# Packing against a loop tryptophan: a minibinder on an acetyltransferase

The most distinctive residue of this site is a tryptophan, held in a loop between an arginine and a proline. Its broad, flat, largely apolar side chain offers a binder a large surface to cover. It belongs to a GNAT family N-acetyltransferase from Actinomycetes, one of a family of enzymes that move an acetyl group from acetyl-CoA to a substrate. The binder was a 68-residue, mostly helical minibinder.

The complexes were modelled, and every "better" or "worse" below is a computed prediction, not a measured affinity.

Target sequence: MEITRIRKGSTEDIPVILGLLDGAVDWLVSQGRTRQWGTQHWSQRPRAAEVVHRLVKAGDPWIAEIDGFPAGTLTLSEGPGDYIAPLDEPERYIHLLAADHRFTGRGVGSALLAHAAEETRRAGFSLLRVDCYAGDDGKLVAYYERSGFTRTEAFTYGEDRWPGQVLARRV

Starting binder sequence: EDFESDEEFFEWFVRKYGEGDELFRFLLRQFMRKIGRNREELRAFMRFIKNNENGYEYFLRFFLWFFF

The predicted pose of the binder on its target:
């Protein structure tokens, strides 16, 4: 099965987006082999849901579908979270990139990233950025690099090494 | 200013934000174990969270990295 559609979302899609995130958390919990935990979803926490709501409302969410089923999402915005220095150059910035683990290996993430690049170009921007976890031998950084992104700054706190990496793609 | 141990940070964060939720405790431990493969990265994370008024939101944003 391949991606059949990437559609523009809205705040009406927040339940779908939360569902994709809940699926990822539930998968993580199952990998921990803990069966004594309750089944309360991460998104049922008011603070967690509020963060997602704010990001989606302030940006442009997109939903990837496989045969009508939501398979992944990302949200494009005008800049990074406040833990990253803003640029003077106008940009689009990726937040909330998530894919359903049941579709691993189907190119959902790659299709969403290619879509984000096209939407960035179409909207008249030359710069698309993202940040990610830089640990684990740079595995996620390499994933973005294979999608045409180039490392820019690692973000650090003070003199300590922070496990984050900002990447950029010219479109 | 710095926490003397990982457990001191964990209990501080849970007390401040976790509200006794067992799922939150589990998720925070998984996150700290992943980052803690590099002690310097974990210490940087702990300082970042300690020094920011929005530590909970930053934890959630960084936690989402693991799934993307």
């Amino acid at each position: 099965m391949e991606i059949t559609r990437i559609r523009k979302g809205s705040t009406e899609d927040i339940p779908v987006i939360l569902g994709l995130l809940d699926g990822a958390v539930d998968w993580l919990v199952s990998q921990g082999r803990t069966r004594q935990w309750g089944t309360q979803h991460w998104s049922q926490r008011p603070r967690a849901a509020e963060v997602v709501h704010r990001l989606v409302k302030a940006g442009d969410p997109w939903i990837a579908e496989i045969d009508g089923f939501p398979a992944g999402t990302l949200t494009l915005s005008e800049g990074p979270g406040d833990y990253i220095a803003p640029l003077d150059e106008p940009e689009r910035y990726i937040h909330l990139l998530a894919a359903d683990h049941r579709f691993t290996g189907r190119g959902v993430g790659s299709a969403l990233l290619a879509h984000a690049a096209e939407e960035t170009r179409r909207a008249g921007f030359s710069l698309l950025r993202v940040d990610c976890y830089a640990g684990d031998d740079g595995k996620l950084v390499a994933y973005y690099e294979r999608s045409g992104f180039t490392r820019t700054e690692a973000f650090t706190y003070g003199e300590d090494r922070w496990p984050g990496q900002v990447l950029a793609r010219r479109v | 200013e710095d926490f003397e141990s990982d457990e001191e940070f964990f209990e501080w964060f849970v007390r401040k934000y976790g509200e006794g939720d067992e799922l939150f405790r589990f998720l925070l431990r998984q996150f700290m174990r992943k980052i803690g493969r590099n002690r310097e990265e974990l210490r940087a994370f702990m300082r970042f969270i300690k020094n920011n008024e929005n530590g909970y939101e930053y934890f959630l944003r960084f936690f989402l990295w693991f799934f993307f």

In the starting model, binder residues Ala44, Phe45 and Phe62 covered the target's loop tryptophan, Trp162. Binder helix 4 also ran along an apolar patch of the target that included Leu21, Leu28, Trp42 and Val51. At one edge, the binder's Asp21 formed a salt bridge with the target's Arg45.

## Helix 4 over Leu21, Trp42 and Val51

The first candidate carried L64K, in binder helix 4. With this mutation, the binder was predicted to grip the target worse, so the starting design remained the current lead. Leu64 had rested against the target's Leu21, whereas Lys64 could not be placed with confidence. A likely reason is that a charged side chain is a poor partner for leucine.

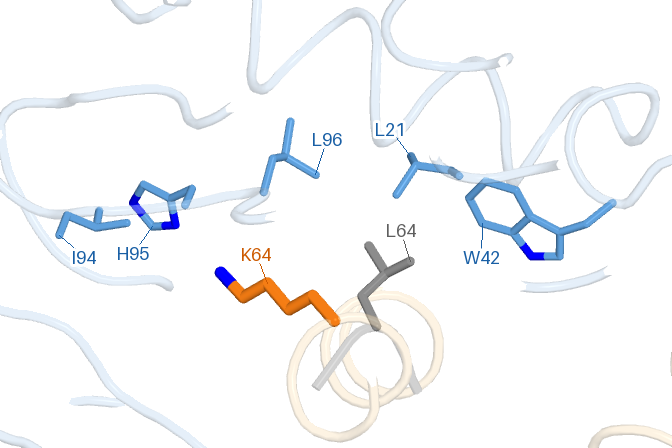
L64K laid onto the earlier pose, with the old side chain in gray, the new one in orange and target residues, including Leu21 and Trp42, in blue. Dashes in these pictures mark polar contacts in a single prediction; some don't hold up in repeat predictions, and the text doesn't count them.

The next candidate carried L60N, one turn earlier in helix 4. Under L60N, predicted binding was worse, and the lead did not change. Leu60 had covered the target's Trp42, Ala48 and Val51, but the model gave no reliable position for Asn60. Asparagine's polar amide probably suited this apolar surface badly.

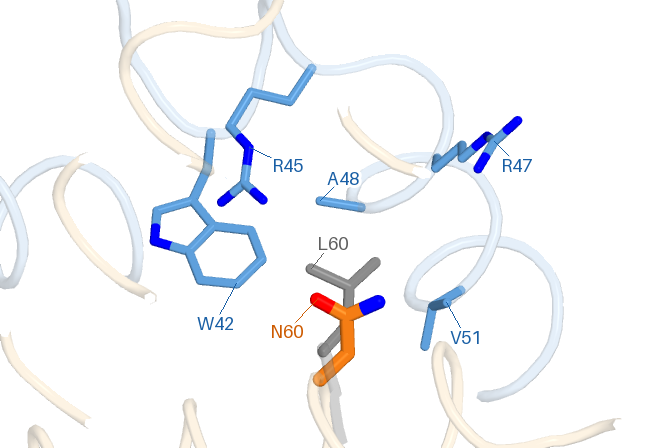
L60N beside the target's Trp42, Ala48 and Val51.

A third candidate combined L60F + W65Q, both in helix 4. With the two made together, recognition of the target was predicted to improve, and the pair became the current lead. Phe60 kept Leu60's contacts and added the target's Leu21 and Val52. Gln65 gave up Trp65's packing against Tyr133 but hydrogen-bonded to that residue's backbone, kept Cys132 and reached Leu140. The larger apolar ring at 60 may have helped, though the pair was not separated.

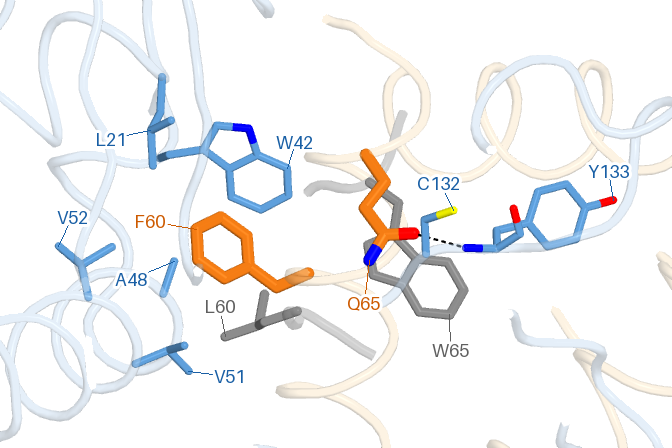
L60F and W65Q near the target's Leu21, Trp42, Val52, Cys132 and Tyr133.

## Helices 3 and 4 around Trp162 and Tyr157

Two more helix 4 positions changed in F59L + F62S. The takeaway for this candidate was that binding was predicted to deteriorate, and the lead stood. Phe59 had packed against the target's Trp42, and Leu59 held no steady contact. Phe62 had covered Tyr157 and Trp162, while Ser62 only grazed Trp162. Both replacements were smaller, which plausibly left the target's aromatic residues less well covered.

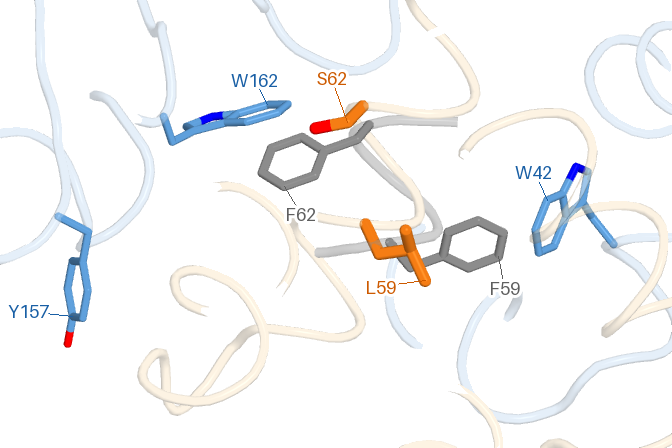
F59L and F62S near the target's Trp42, Tyr157 and Trp162.

The following candidate paired F26Y, in helix 2, with F48R, in helix 3. The calculations indicated that F26Y + F48R disfavored complex formation, so the lead was kept. Tyr26 still met the target's Trp37 but lost Leu28 and Val29. Arg48 kept Tyr157 and gained Trp162, but lost Tyr83 and Asp160. Replacing an aromatic ring at 48 with a charged chain may have cost more than it gained, although Tyr26 could share the blame.

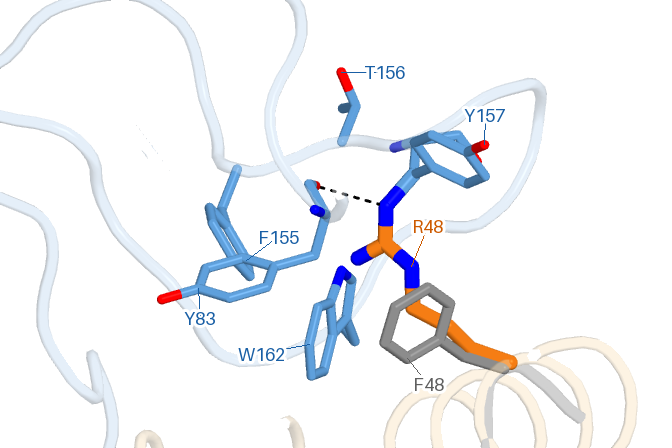
F48R with the old binder laid onto the new pose, near the target's Tyr83, Tyr157 and Trp162.

F62Y was then made alone in helix 4. With F62Y, the binder was predicted to hold the target less well, and the lead was unchanged. Tyr62 kept packing against the target's Trp162 and added a hydrogen bond to it, while exchanging Tyr157 for Tyr133. Elsewhere, the binder's Asn52 lost its hydrogen bond to Tyr83. These mixed contacts do not clearly explain the result.

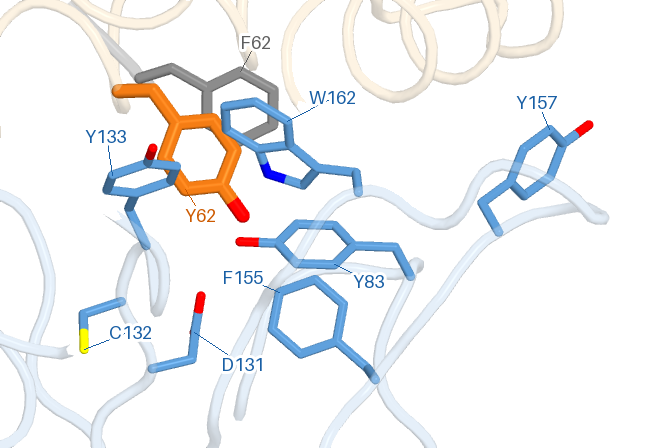
F62Y near the target's Tyr133, Tyr157 and Trp162.

## The helix 2 edge near Arg45

L23G changed a residue near the start of helix 2. Under this mutation, predicted binding was better, and Gly23 joined the current lead. Leu23 had packed against the target's Val25 and Trp37; Gly23 made only light contact with Gly38, Thr39, Gln40 and Arg45. Elsewhere, the binder's Phe31 gained Trp162, Glu41 gained Pro163 and Phe68 gained Leu140. The inference is modest: a bulky side chain was not needed at 23.

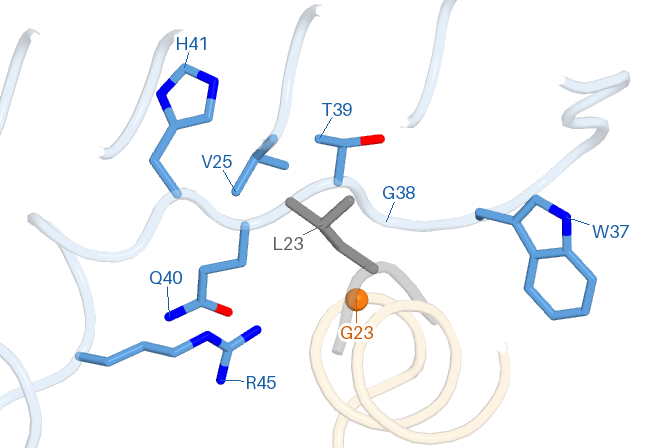
L23G near the target's Val25, Trp37, Thr39, Gln40 and Arg45.

## From the Trp162 loop to Arg47 and Arg54

The next candidate joined A44I, in helix 3, to E57K and F63M, in helix 4. With A44I + E57K + F63M in place, recognition was predicted to deteriorate sharply, and the lead stayed put. Ala44 had touched the target's Arg161, Glu57 had paired with Arg54 and covered Val51, and Phe63 had packed against Leu28 and Trp42. None of the three replacements had a trustworthy position. Lysine at 57 would put like charges together near Arg54, a probable penalty, but the three effects cannot be separated.

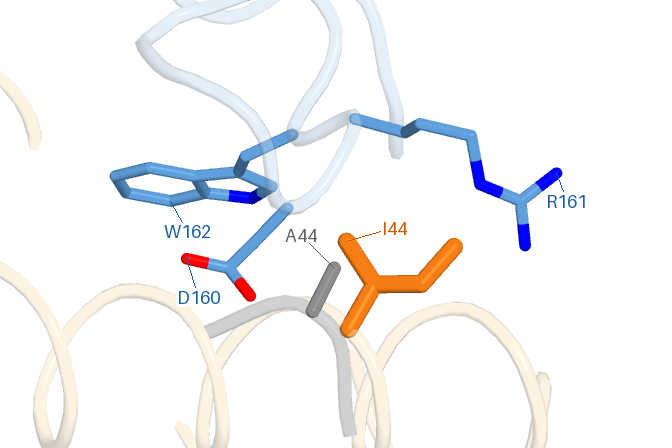
A44I near the target's Asp160, Arg161 and Trp162.

N52I, in the loop before helix 4, came together with Y56Q, at that helix's start. For N52I + Y56Q the takeaway was a large predicted loss of binding, and the lead was retained. Asn52 had made only slight contact with the target's Asp160, while Tyr56 had packed against Arg47 and Ala48. Neither new side chain was placed reliably. Losing the aromatic ring at 56 may have mattered, but the pair leaves this open.

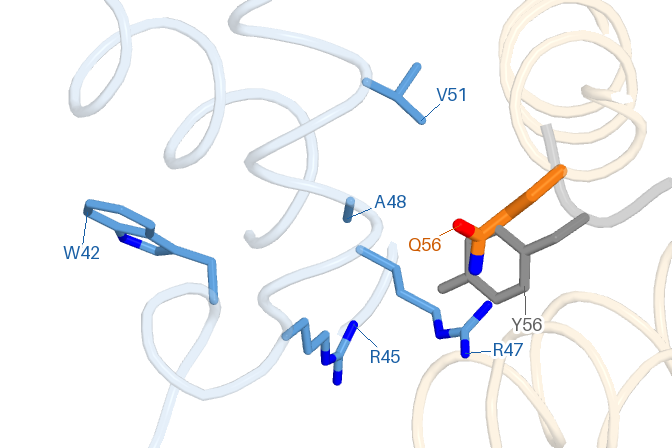
Y56Q near the target's Trp42, Arg47 and Ala48.

## Helix 2 and helix 3 aromatics

Positions 26 and 48 changed again, this time as F26L + F48W. The calculations indicated that this pair was roughly neutral toward complex formation, and the lead was not replaced. Leu26 left the target's Leu28 and Val29 for Gln36 and Gln40. Trp48 kept Tyr157 and gained Tyr83, Phe155 and Trp162, but lost Asp160. Gains at one position may have offset losses at the other.

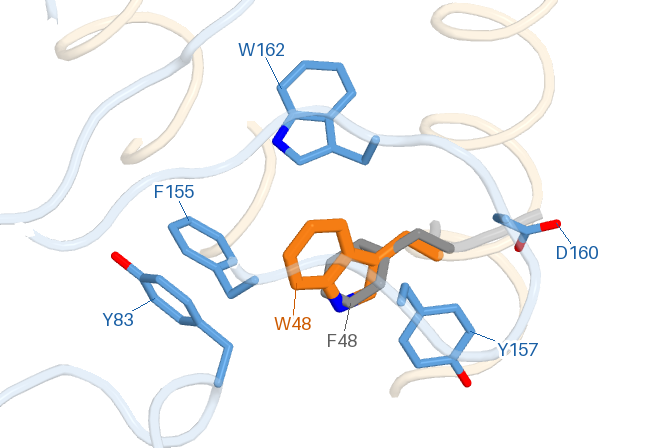
F48W near the target's Tyr83, Phe155, Tyr157, Asp160 and Trp162.

Another candidate combined N51D, at the end of helix 3, with F60Y and F63V in helix 4. With N51D + F60Y + F63V, the binder was predicted to grip the target far worse, so none was adopted. Asn51 had hydrogen-bonded to the target's Asp160, Phe60 had covered the patch from Leu21 to Val52, and Phe63 had met Leu28 and Trp42. All three new side chains lacked a dependable position. Aspartate at 51 would face Asp160 with like charge, one plausible cost among several.

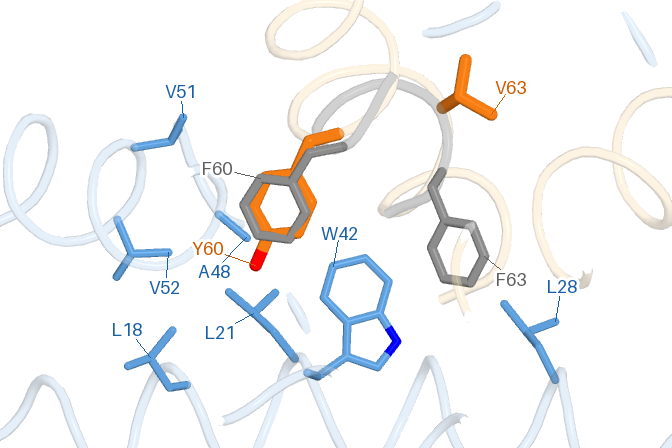
F60Y and F63V near the target's Leu21, Leu28, Trp42, Val51 and Val52.

## The end of helix 4 at Leu28 and His101

F67L changed a residue near the end of helix 4. Under F67L, predicted binding was essentially unaffected, and the lead kept Phe67. Leu67 still packed against the target's Leu28, added Ala24, and kept the hydrogen bond from its own backbone to His101. The apolar character shared by the two side chains probably accounts for the small effect.

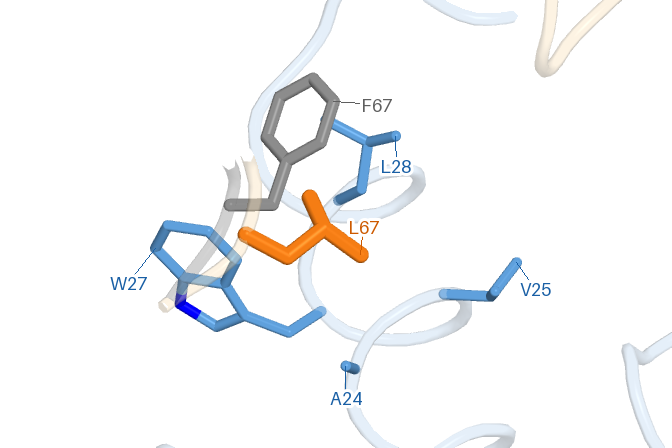
F67L near the target's Ala24, Val25 and Leu28.

L27M, in helix 2, was then paired with F67Q. With L27M + F67Q, recognition was predicted to deteriorate greatly, and the lead held. Met27 kept the target's Trp42 but lost Val25. Gln67 still touched Leu28 and hydrogen-bonded to the backbone of Leu97 and Ala99, but the backbone bond to His101 was gone. A polar side chain may suit Leu28 poorly, yet the contacts do not fully explain so large a drop.

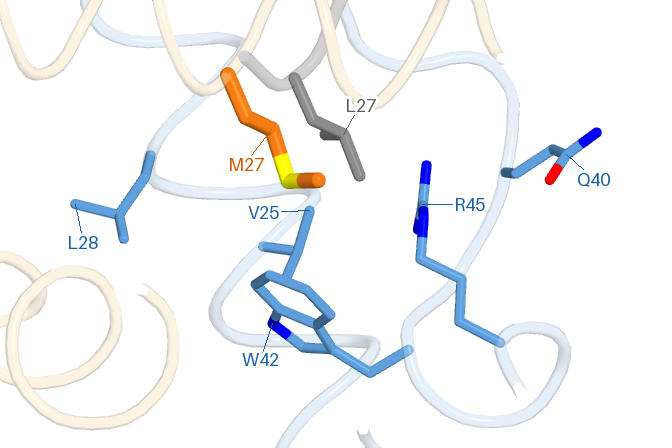
L27M near the target's Val25, Leu28 and Trp42.

## Tyr83, Tyr133 and Trp162

The next candidate carried M46Q, in helix 3, with Y58L and F62Y, in helix 4. The takeaway for M46Q + Y58L + F62Y was a predicted improvement, and all three mutations entered the current lead. Residue 46 had no steady target contact before or after. Leu58 kept Tyr58's packing against the target's Tyr83, while Tyr62 kept Trp162 and exchanged Tyr157 for Tyr133. F62Y alone had been predicted worse in the earlier lead, so its effect seems to depend on its surroundings. The contacts do not show which change helped.

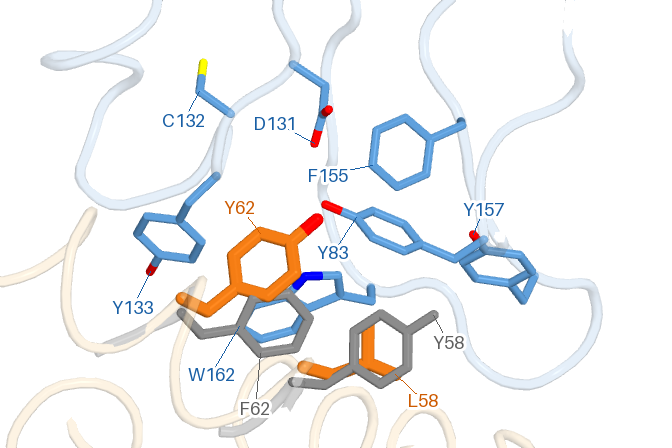
Y58L and F62Y near the target's Tyr83, Tyr133, Tyr157 and Trp162.

## Arg47 and the Arg161–Trp162 loop

Y17W, in helix 1, was combined with F45K, in helix 3. The calculations indicated that Y17W + F45K strongly disfavored complex formation, and the lead was unchanged. Trp17 still packed against the target's Arg47 and added a backbone hydrogen bond to it. Lys45 kept Trp162 and hydrogen-bonded to the backbone of Arg161. Placing lysine's positive charge beside Arg161 may have outweighed those gains, though Trp17 was not tested separately.

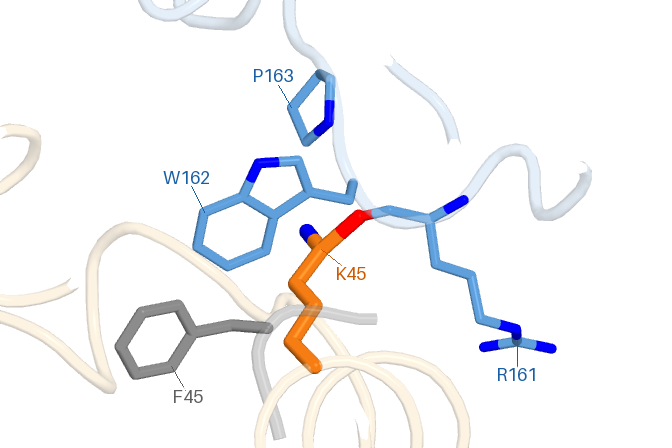
F45K near the target's Arg161, Trp162 and Pro163.

## The Arg45 edge and the helix 4 patch

D21N, in the loop before helix 2, joined F24L and F26R, within that helix. With D21N + F24L + F26R, the binder was predicted to grip the target far worse, and the lead stayed in place. Asn21 lost the salt bridge to the target's Arg45, as expected for an uncharged side chain. Leu24 packed against Arg45, which Phe24 had only brushed. Arg26 lost Val29 and Gln40. The separate contributions remain unknown.

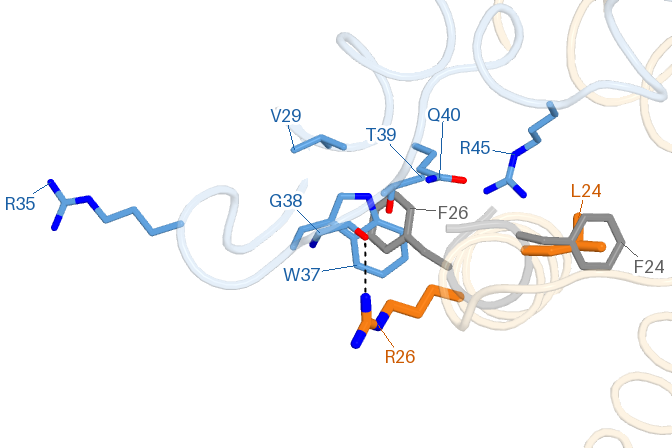
F24L and F26R near the target's Val29, Trp37, Gln40 and Arg45.

G23E and F60L revisited two positions already changed in the lead. Under G23E + F60L, predicted binding was far worse, so Gly23 and Phe60 were retained. Glu23 gained a salt bridge with the target's Arg45 and hydrogen bonds to Thr39 and Gln40. Leu60 lost Leu21 and Val52. The smaller side chain at 60 may have contributed, but the contacts gained at 23 make the size of the drop hard to explain.

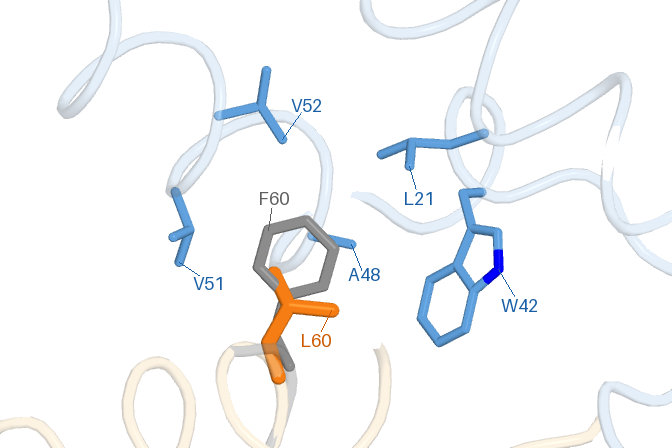
F60L near the target's Leu21, Trp42, Ala48, Val51 and Val52.

## The overall best design

The best design was therefore the start carrying L23G + M46Q + Y58L + L60F + F62Y + W65Q. It was predicted to bind far better than the start.

Final binder sequence: EDFESDEEFFEWFVRKYGEGDEGFRFLLRQFMRKIGRNREELRAFQRFIKNNENGYELFFRYFLQFFF

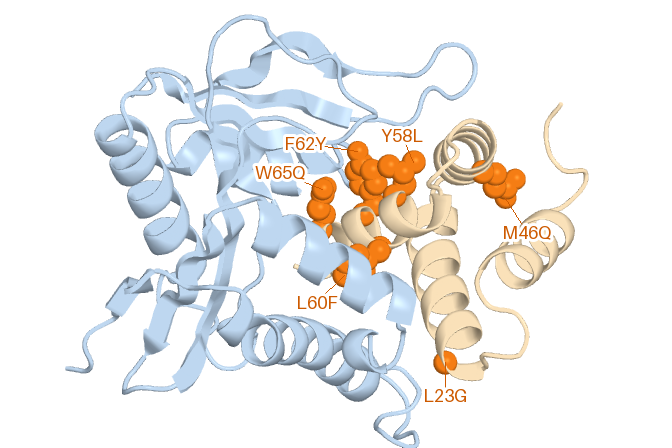
The whole final complex, with the target in pale blue, the binder in pale orange and the side chains that differ from the start as orange spheres.

## What this target wants from a binder

The predictions favor a helix that lays apolar side chains along the target's Leu21, Leu28, Trp42 and Val51. Position 60 carried much of this surface. Asparagine was unfavorable there, and phenylalanine appeared in the lead, although its comparisons with leucine and tyrosine all came with other mutations. Position 64 favored leucine over lysine. Position 67 tolerated phenylalanine or leucine, while glutamine appeared only in a poor pair.

Around Trp162 and Tyr157, aromatic side chains at 45, 48 and 62 are the safer choice. Serine at 62, and charged residues at 45 and 48, appeared only in unfavorable combinations. Tyrosine at 62 depended on context: worse alone, but part of an improved trio later.

Near the target's arginines, the predictions favor keeping Asp21 opposite Arg45 and Glu57 opposite Arg54, though neither was tested alone. Asn51 is best left uncharged beside Asp160, with the same caution. At 23, glycine was better than leucine; a new salt bridge from glutamate there did not rescue its pair. The broad advice is to cover apolar patches with apolar side chains, match charges at the edges, and not to assume that an added polar contact will improve binding.